Client: What chemical problem does this site on the DUF4268 domain-containing protein pose?

Target sequence: MFSKAEAQQMKKEFWTSFAEAYPRKWMLYDTKIKDVTFKFYIDNKKAQVMLEIEPKDDEKRKIYFEKIESLKSILHEEFLPEAIFEKDYYLETGKAVSRIWVELIGISLYNMASWAMIFRFFSINMDAFERFFYEYEDYIKDLEINT

Starting minibinder: RFDENFPLFAGFDEEEVLDENWMVAMVEHGFTDEDEFLRQAARYIEENADEYRAQLAAGESVRDVARDAFRAFFRDRDRRAAQ

Predicted structure:
């Protein structure tokens, strides 16, 4: 099938093809809130667009999550109708993060015929998520309102 | 290769440290050659190594420090490009 080196090369081609097809500067790590990042995810079964909240301080992490969760109806109605909220997502290291994401199934990184569908999914949903974040970022980043 | 360029972050894979979106960030910042990206990032990190050593000494994980360092590298390039 694919060697480890071939699989890694295909992943590199996937991401460079995405960046070339949709030449836009995504926020990613540059949200102006430390440890709150937007991420694209892809594997052999699913694609995701997510906002990940990962401050070491669990209280700070939960405050950010709860502020965004308080906007859940707006997020669902106007931006991402199927967004999933997970307050306590445990990484393999045991570290807790919080995640809000949308997901596409029935595609694969290793099926190049599905790449165009994945790129459209990434572009449409990350754009919507960023528009939501931009509109509400002052509320989200103001920790004093929720203390 | 990652270990050779970033000894401060030894023991971690680039996928674990850089997450899967580094290729997007690399292309957005004008790199078409991964080796050139790694060399410039390594230079930046070495020039700022005292800050990252202090973070490691304070108990921050290697993963977190490395991600902060690469994000700082990208921000530095954005700052220089804006001038």
């Amino acid at each position: 099938m694919f060697s480890k080196a071939e699989a890694q090369q295909m992943k590199k081609e996937f991401w460079t093809s995405f960046a070339e097809a949709y030449p836009r500067k995504w926020m990613l790590y540059d949200t102006k809130i430390k440890d709150v990042t937007f991420k694209f995810y892809i594997d052999n079964k699913k694609a995701q667009v997510m906002l990940e909240i990962e401050p070491k301080d669990d209280e700070k992490r939960k405050i950010y999550f709860e502020k965004i969760e308080s906007l859940k109806s707006i997020l669902h109605e106007e931006f991402l109708p199927e967004a999933i909220f997970e307050k306590d997502y445990y990484l393999e290291t045991g570290k807790a993060v919080s995640r809000i994401w949308v997901e596409l199934i029935g595609i694969s990184l290793y099926n190049m015929a599905s790449w165009a569908m994945i790129f459209r999914f990434f572009s449409i949903n990350m754009d919507a998520f960023e528009r939501f974040f931009y509109e509400y970022e002052d509320y989200i980043k103001d920790l004093e309102i929720n203390t | 290769r990652f270990d050779e360029n970033f000894p401060l972050f030894a023991g971690f894979d680039e996928e674990e440290v850089l997450d899967e979106n580094w290729m997007v960030a690399m292309v957005e910042h004008g790199f078409t050659d991964e080796d050139e990206f790694l060399r410039q990032a390594a230079r930046y990190i070495e020039e700022n190594a005292d800050e990252y050593r202090a973070q490691l000494a304070a108990g921050e994980s290697v993963r977190d420090v490395a991600r902060d360092a690469f994000r700082a590298f990208f921000r530095d390039r954005d700052r220089r490009a804006a001038q």

Consultant: A binder must cover greasy side chains while accommodating the mixed charges around them. The target's W15, L28, Y29 and F40 lie among lysines and acids such as D30 and E54, facing binder helices 1 and 3. All structures and outcomes here are computed, not measured. Each variant is compared with the template, the best design so far.

Client: What comes of E to Q at position 14 and R to K at position 63?

Consultant: Predicted affinity is about the same, so the template stays. Position 14, in helix 1, has no stable contact either way. In helix 3, K63 loses arginine's salt bridge to target E54, but also its closeness to the target's positive K95.

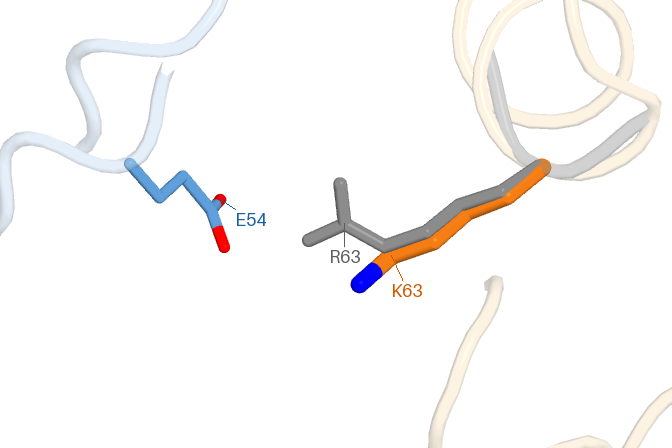
R to K at position 63 near target E54, with the old side chain gray, the new orange and target residues blue. The close-ups each come from a single predicted structure, whose polar contacts are dashed; the text goes by what most predictions agree on, which may be fewer bonds.

Client: And E to K at position 14, N to T at 21, R to K at 67 and R to V at 71?

Consultant: This variant is predicted to bind better and becomes the template. T21 keeps the hydrogen bond to the target's F40 backbone, and V71 still rests against target Y29. K67 retains the bridge to target E54 without crowding target K39, while binder V24 gains contact with F40. Less repulsion may help, but no mutation is isolated.

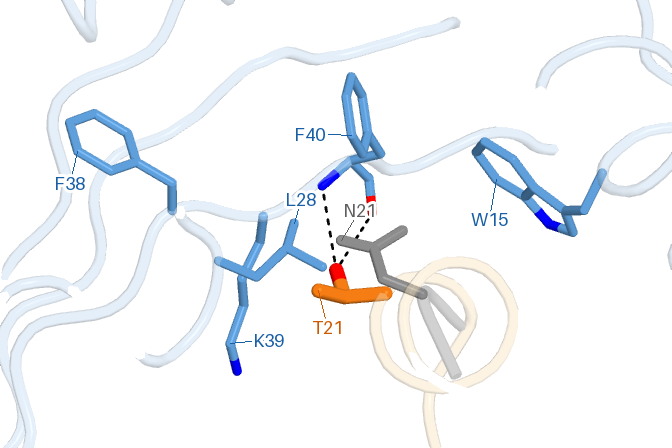
N to T at position 21, with target L28, K39 and F40.

Client: F to D at position 74?

Consultant: A predicted loss. The helix 3 ring lies against target Y29, whereas aspartate only grazes target K25. That tyrosine probably prefers a nonpolar neighbor.

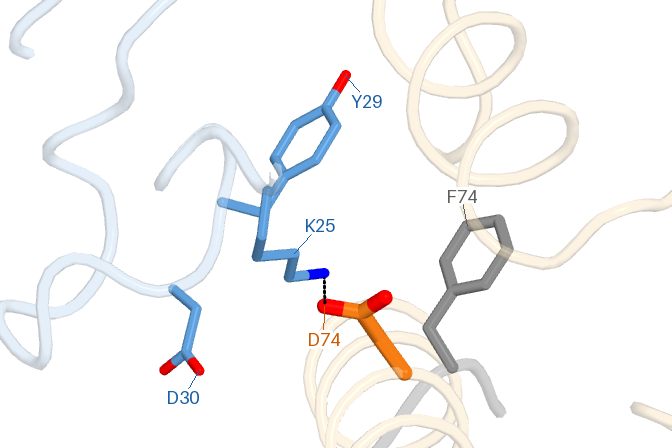
F to D at position 74, with target K25, Y29 and D30.

Client: E to I at position 28, with R to H at 63?

Consultant: Predicted binding hardly changes. I28, in helix 1, trades a hydrogen bond to the target's W26 backbone for packing against W26 and L28. H63 loses the bridge to target E54, and the binder shifts.

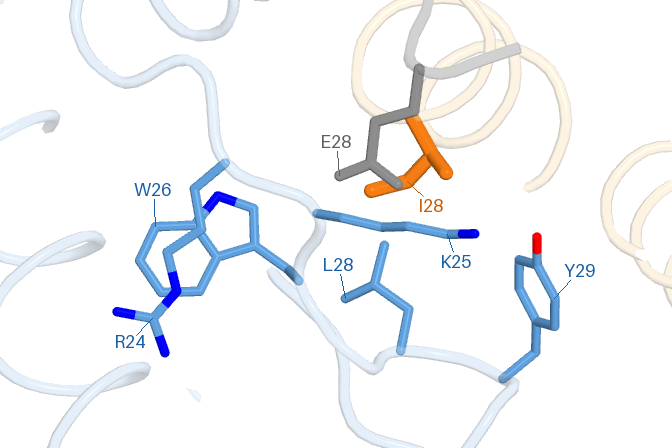
E to I at position 28, with target K25, W26 and L28.

Client: D to N at position 64 and F to M at 74?

Consultant: The prediction stays about level. N64, in helix 3, gives up packing against target K56 and a bridge to K95. Unlike aspartate, M74 keeps contact with target Y29, suggesting that nonpolar bulk suffices without a ring.

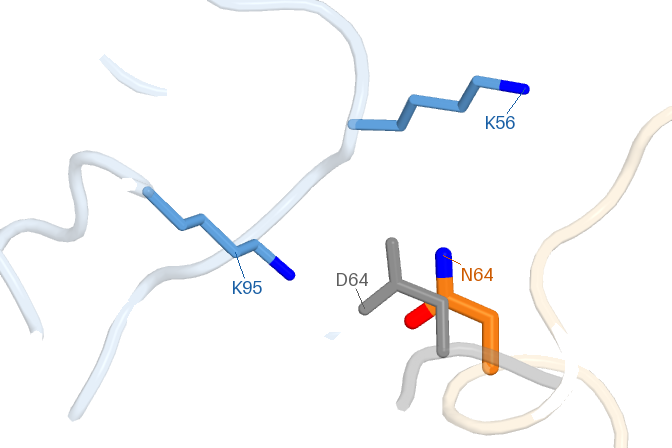
D to N at position 64, with target K56 and K95.

Client: R to L at position 63 alone?

Consultant: Predicted affinity is essentially unchanged. Leucine makes no lasting contact, so arginine's attraction to target E54 may be offset by repulsion from target K39 and K95.

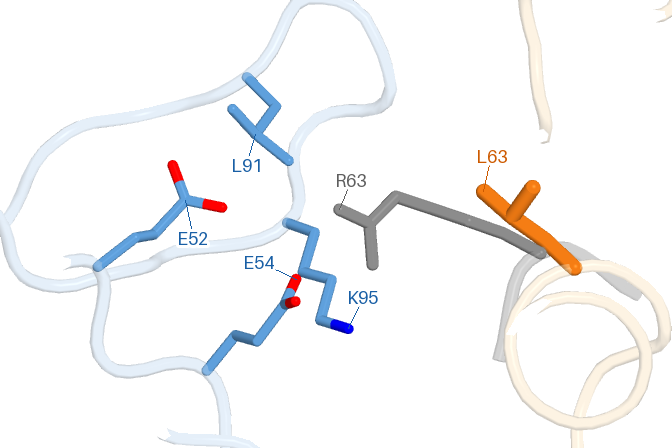
R to L at position 63, with target E54 and K95.

Client: K to E at position 14, T to N at 21, E to L at 28 and V to R at 71?

Consultant: This is predicted to bind worse. Three mutations restore starting residues, and binder positions 21 and 24 lose their packing against target L28. The new leucine also forfeits the bond to the target's W26 backbone, although the isoleucine variant tolerates that. The cause cannot be singled out.

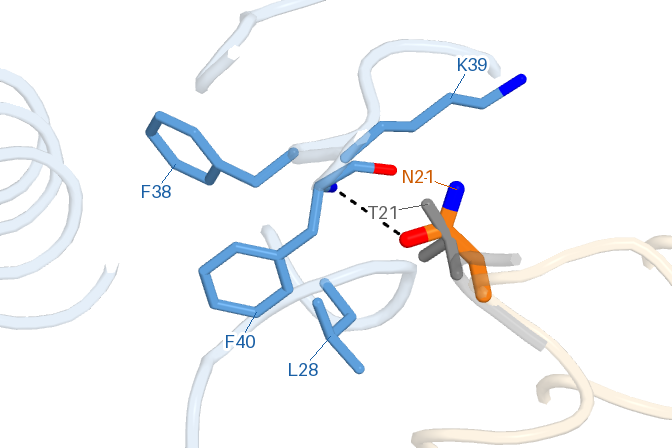
T to N at position 21, with target L28, K39 and F40.

Client: E to G at position 16, E to L at 20, E to D at 28 and K to L at 67?

Consultant: Predicted affinity is far lower. The binder cannot be placed reliably, so its new contacts are unknown. Leucines cannot replace the bridges from E20 to target K11 and from K67 to target E54, and glycine may loosen helix 1.

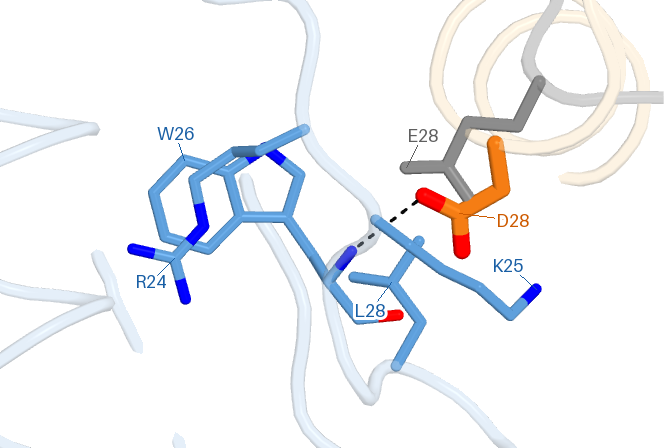
E to D at position 28, with target K25 and W26.

Client: E to L at position 15 and R to A at 75?

Consultant: The pair gives a predicted loss. Position 15, in helix 1, has no stable contact either way, and alanine removes only a light touch from helix 3 on target Y29 and D30. The contacts do not explain this result.

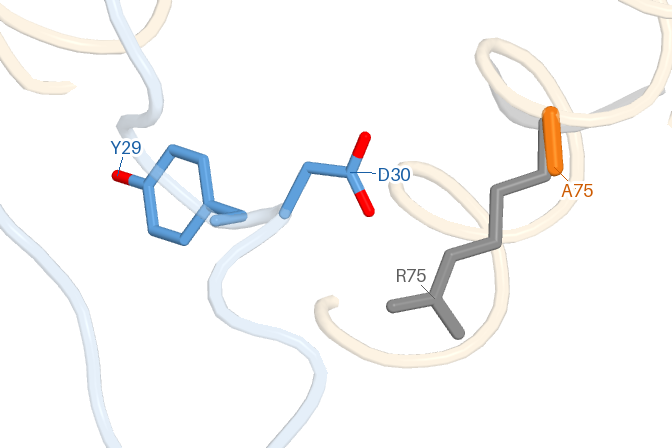
R to A at position 75, with target Y29 and D30.

Client: E to R at position 16 and D to A at 64?

Consultant: Predicted affinity is lower. Either residue at 16 merely brushes target T93, while A64 loses target K56 and K95. The N64 variant gives up much the same without penalty, so added positive charge at 16 may contribute at this lysine-rich site.

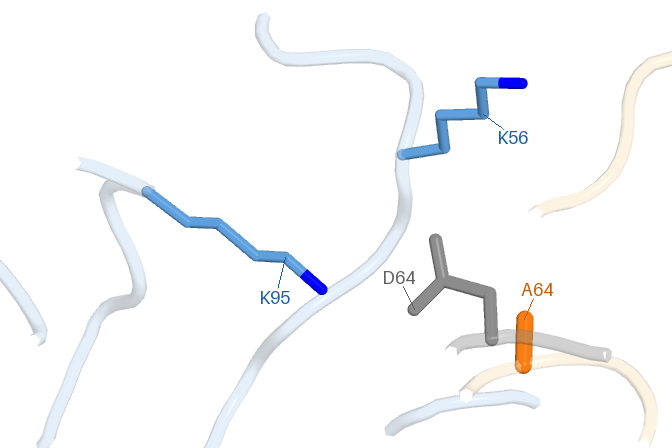
D to A at position 64, with target K56 and K95.

Client: V to M at position 24, E to D at 28, E to L at 60 and R to K at 63?

Consultant: That variant is predicted to bind worse. V24 nestles among target W15, L28 and F40, but methionine meets Y29 instead as the binder shifts, perhaps because it is too long. D28 keeps its backbone bond, loop residue L60 loses a bridge to target K56, and K63 disengages.

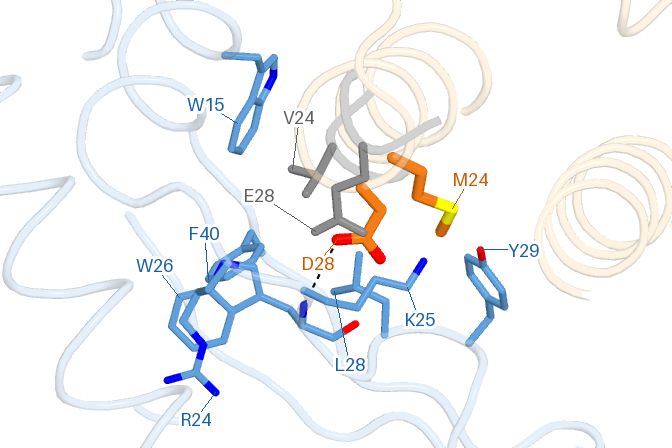
E to D at position 28 and V to M at 24, with target W15, W26, L28, Y29 and F40.

Client: E to W at position 28?

Consultant: It brings a predicted loss. Tryptophan spreads along the target loop from K25 to D30, but the W26 backbone bond disappears and the binder moves. Its bulk may suit this loop poorly despite the wider contact.

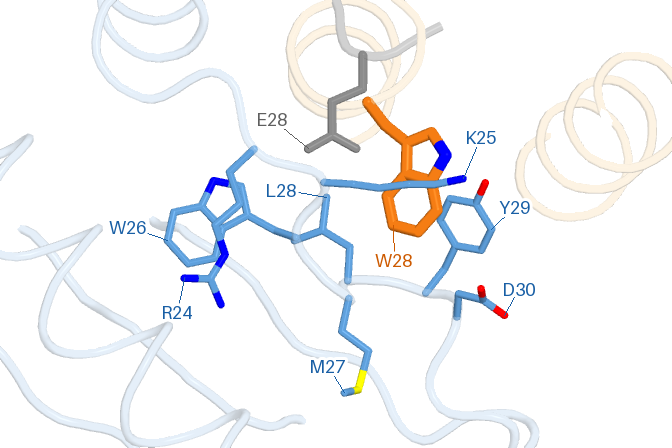
E to W at position 28, with target R24 through D30.

Client: R to F at position 63 and K to I at 67?

Consultant: Predicted affinity is lower. Both bridges to target E54 vanish, and binder F74 leaves target Y29. Since position 63 tolerates other replacements, losing K67 is the likelier cause.

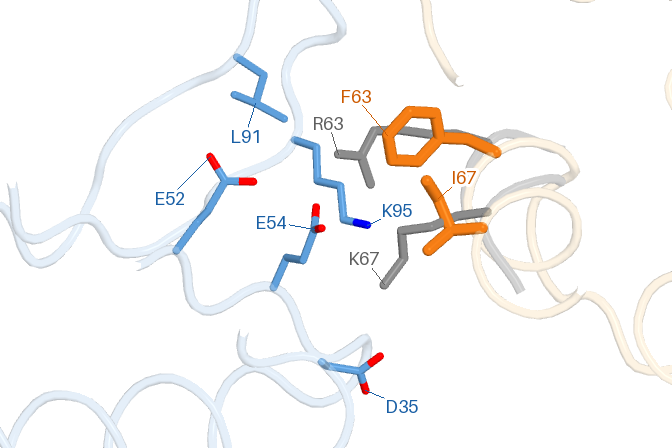
R to F at position 63 and K to I at 67, with target D35, E54 and K95.

Client: R to H at position 63 by itself?

Consultant: There is no appreciable predicted change. Like leucine, histidine sheds both the attraction to target E54 and the nearby like charges.

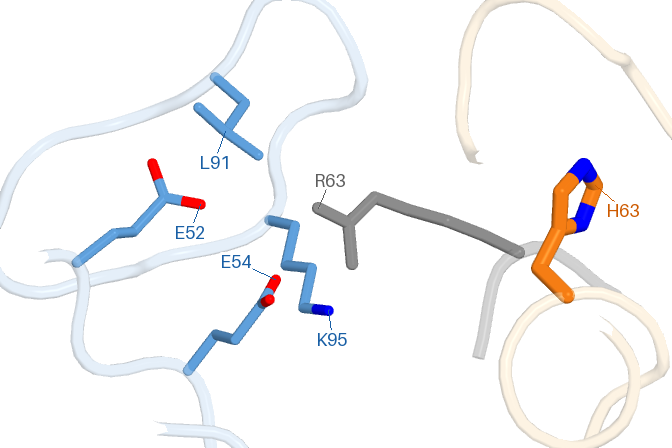
R to H at position 63, with target E54 and K95.

Client: M to Q at position 26 and E to R at 28?

Consultant: A predicted gain, making this the template. Where methionine has no stable contact, Q26 in helix 1 lies against target W15 and hydrogen-bonds to T16 and the K12 backbone. R28 keeps the bond to the target's W26 backbone, adds one to M27's and bridges to D30, despite nearby K25. The binder shifts too. Both side chains plausibly help by offering hydrogen-bond donors.

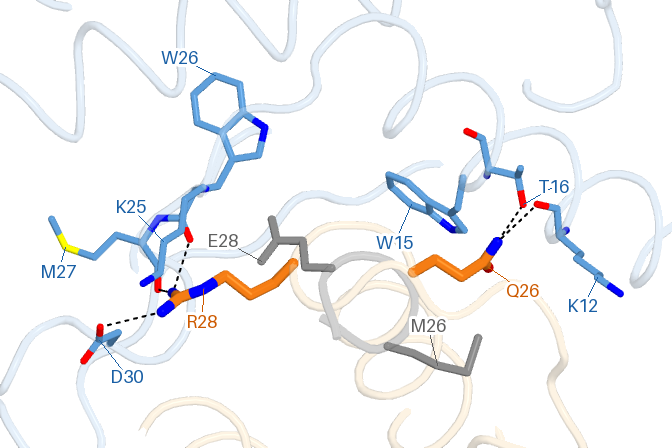
E to R at position 28 and M to Q at 26, with target K12, T16, W26, M27 and D30.

Client: E to H at position 20?

Consultant: Predicted affinity is higher, and the mutation joins the template. H20 still lies against target K39, whose salt bridge passes to binder E16. Binder K67 moves clear of K39 and gains a bridge to target D35. The benefit may come from this reshuffling of charge pairs.

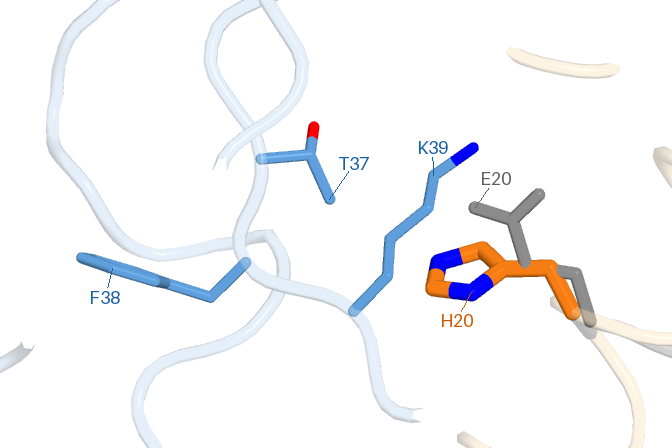
E to H at position 20, with target T37, F38 and K39.

Client: E to D at position 16, D to P at 19, R to E at 28 and R to Y at 75?

Consultant: This combination is predicted to bind worse. Positions 16, 19 and 28 lose their bridges to target K39, K11 and D30 respectively, and proline may strain helix 1. Y75 adds a hydrogen bond to D30, apparently too little to compensate.

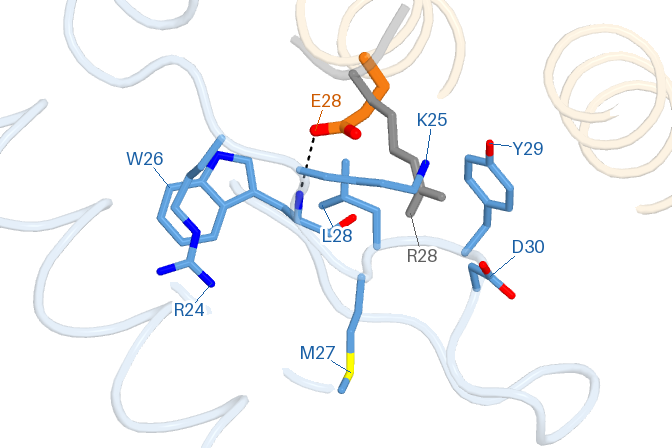
R to E at position 28, with target W26, M27, Y29 and D30.

Client: Which design comes out best?

Consultant: The H20 template, predicted to bind far better than the start. It also carries K14, T21, Q26, R28, K67 and V71.

Final sequence: RFDENFPLFAGFDKEEVLDHTWMVAQVRHGFTDEDEFLRQAARYIEENADEYRAQLAAGESVRDVAKDAFVAFFRDRDRRAAQ

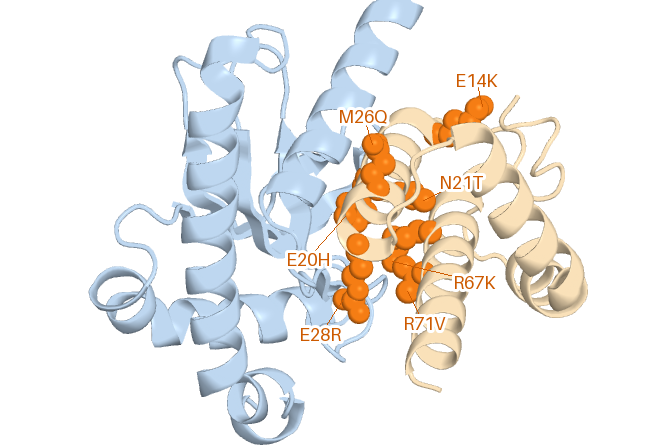
The final complex, with the target pale blue, the binder pale orange and side chains that differ from the start as orange spheres.

Client: So what does this target want from a binder?

Consultant: The predictions favor a nonpolar center, with binder M23, V24 and V27 covering the target's W15 and L28 patch, and V71 and a greasy residue at 74 against target Y29. Around it, they favor hydrogen-bond donors at 26 and 28, supported as a pair, and histidine over glutamate at 20. The best design also has acids at 16 and 19 facing target lysines, and K67 reaching target D35 and E54. Position 63 is permissive.

They disfavor aspartate at 74 and tryptophan at 28. Less certainly, since those mutations come with others, they argue against lengthening V24 or making position 67 nonpolar.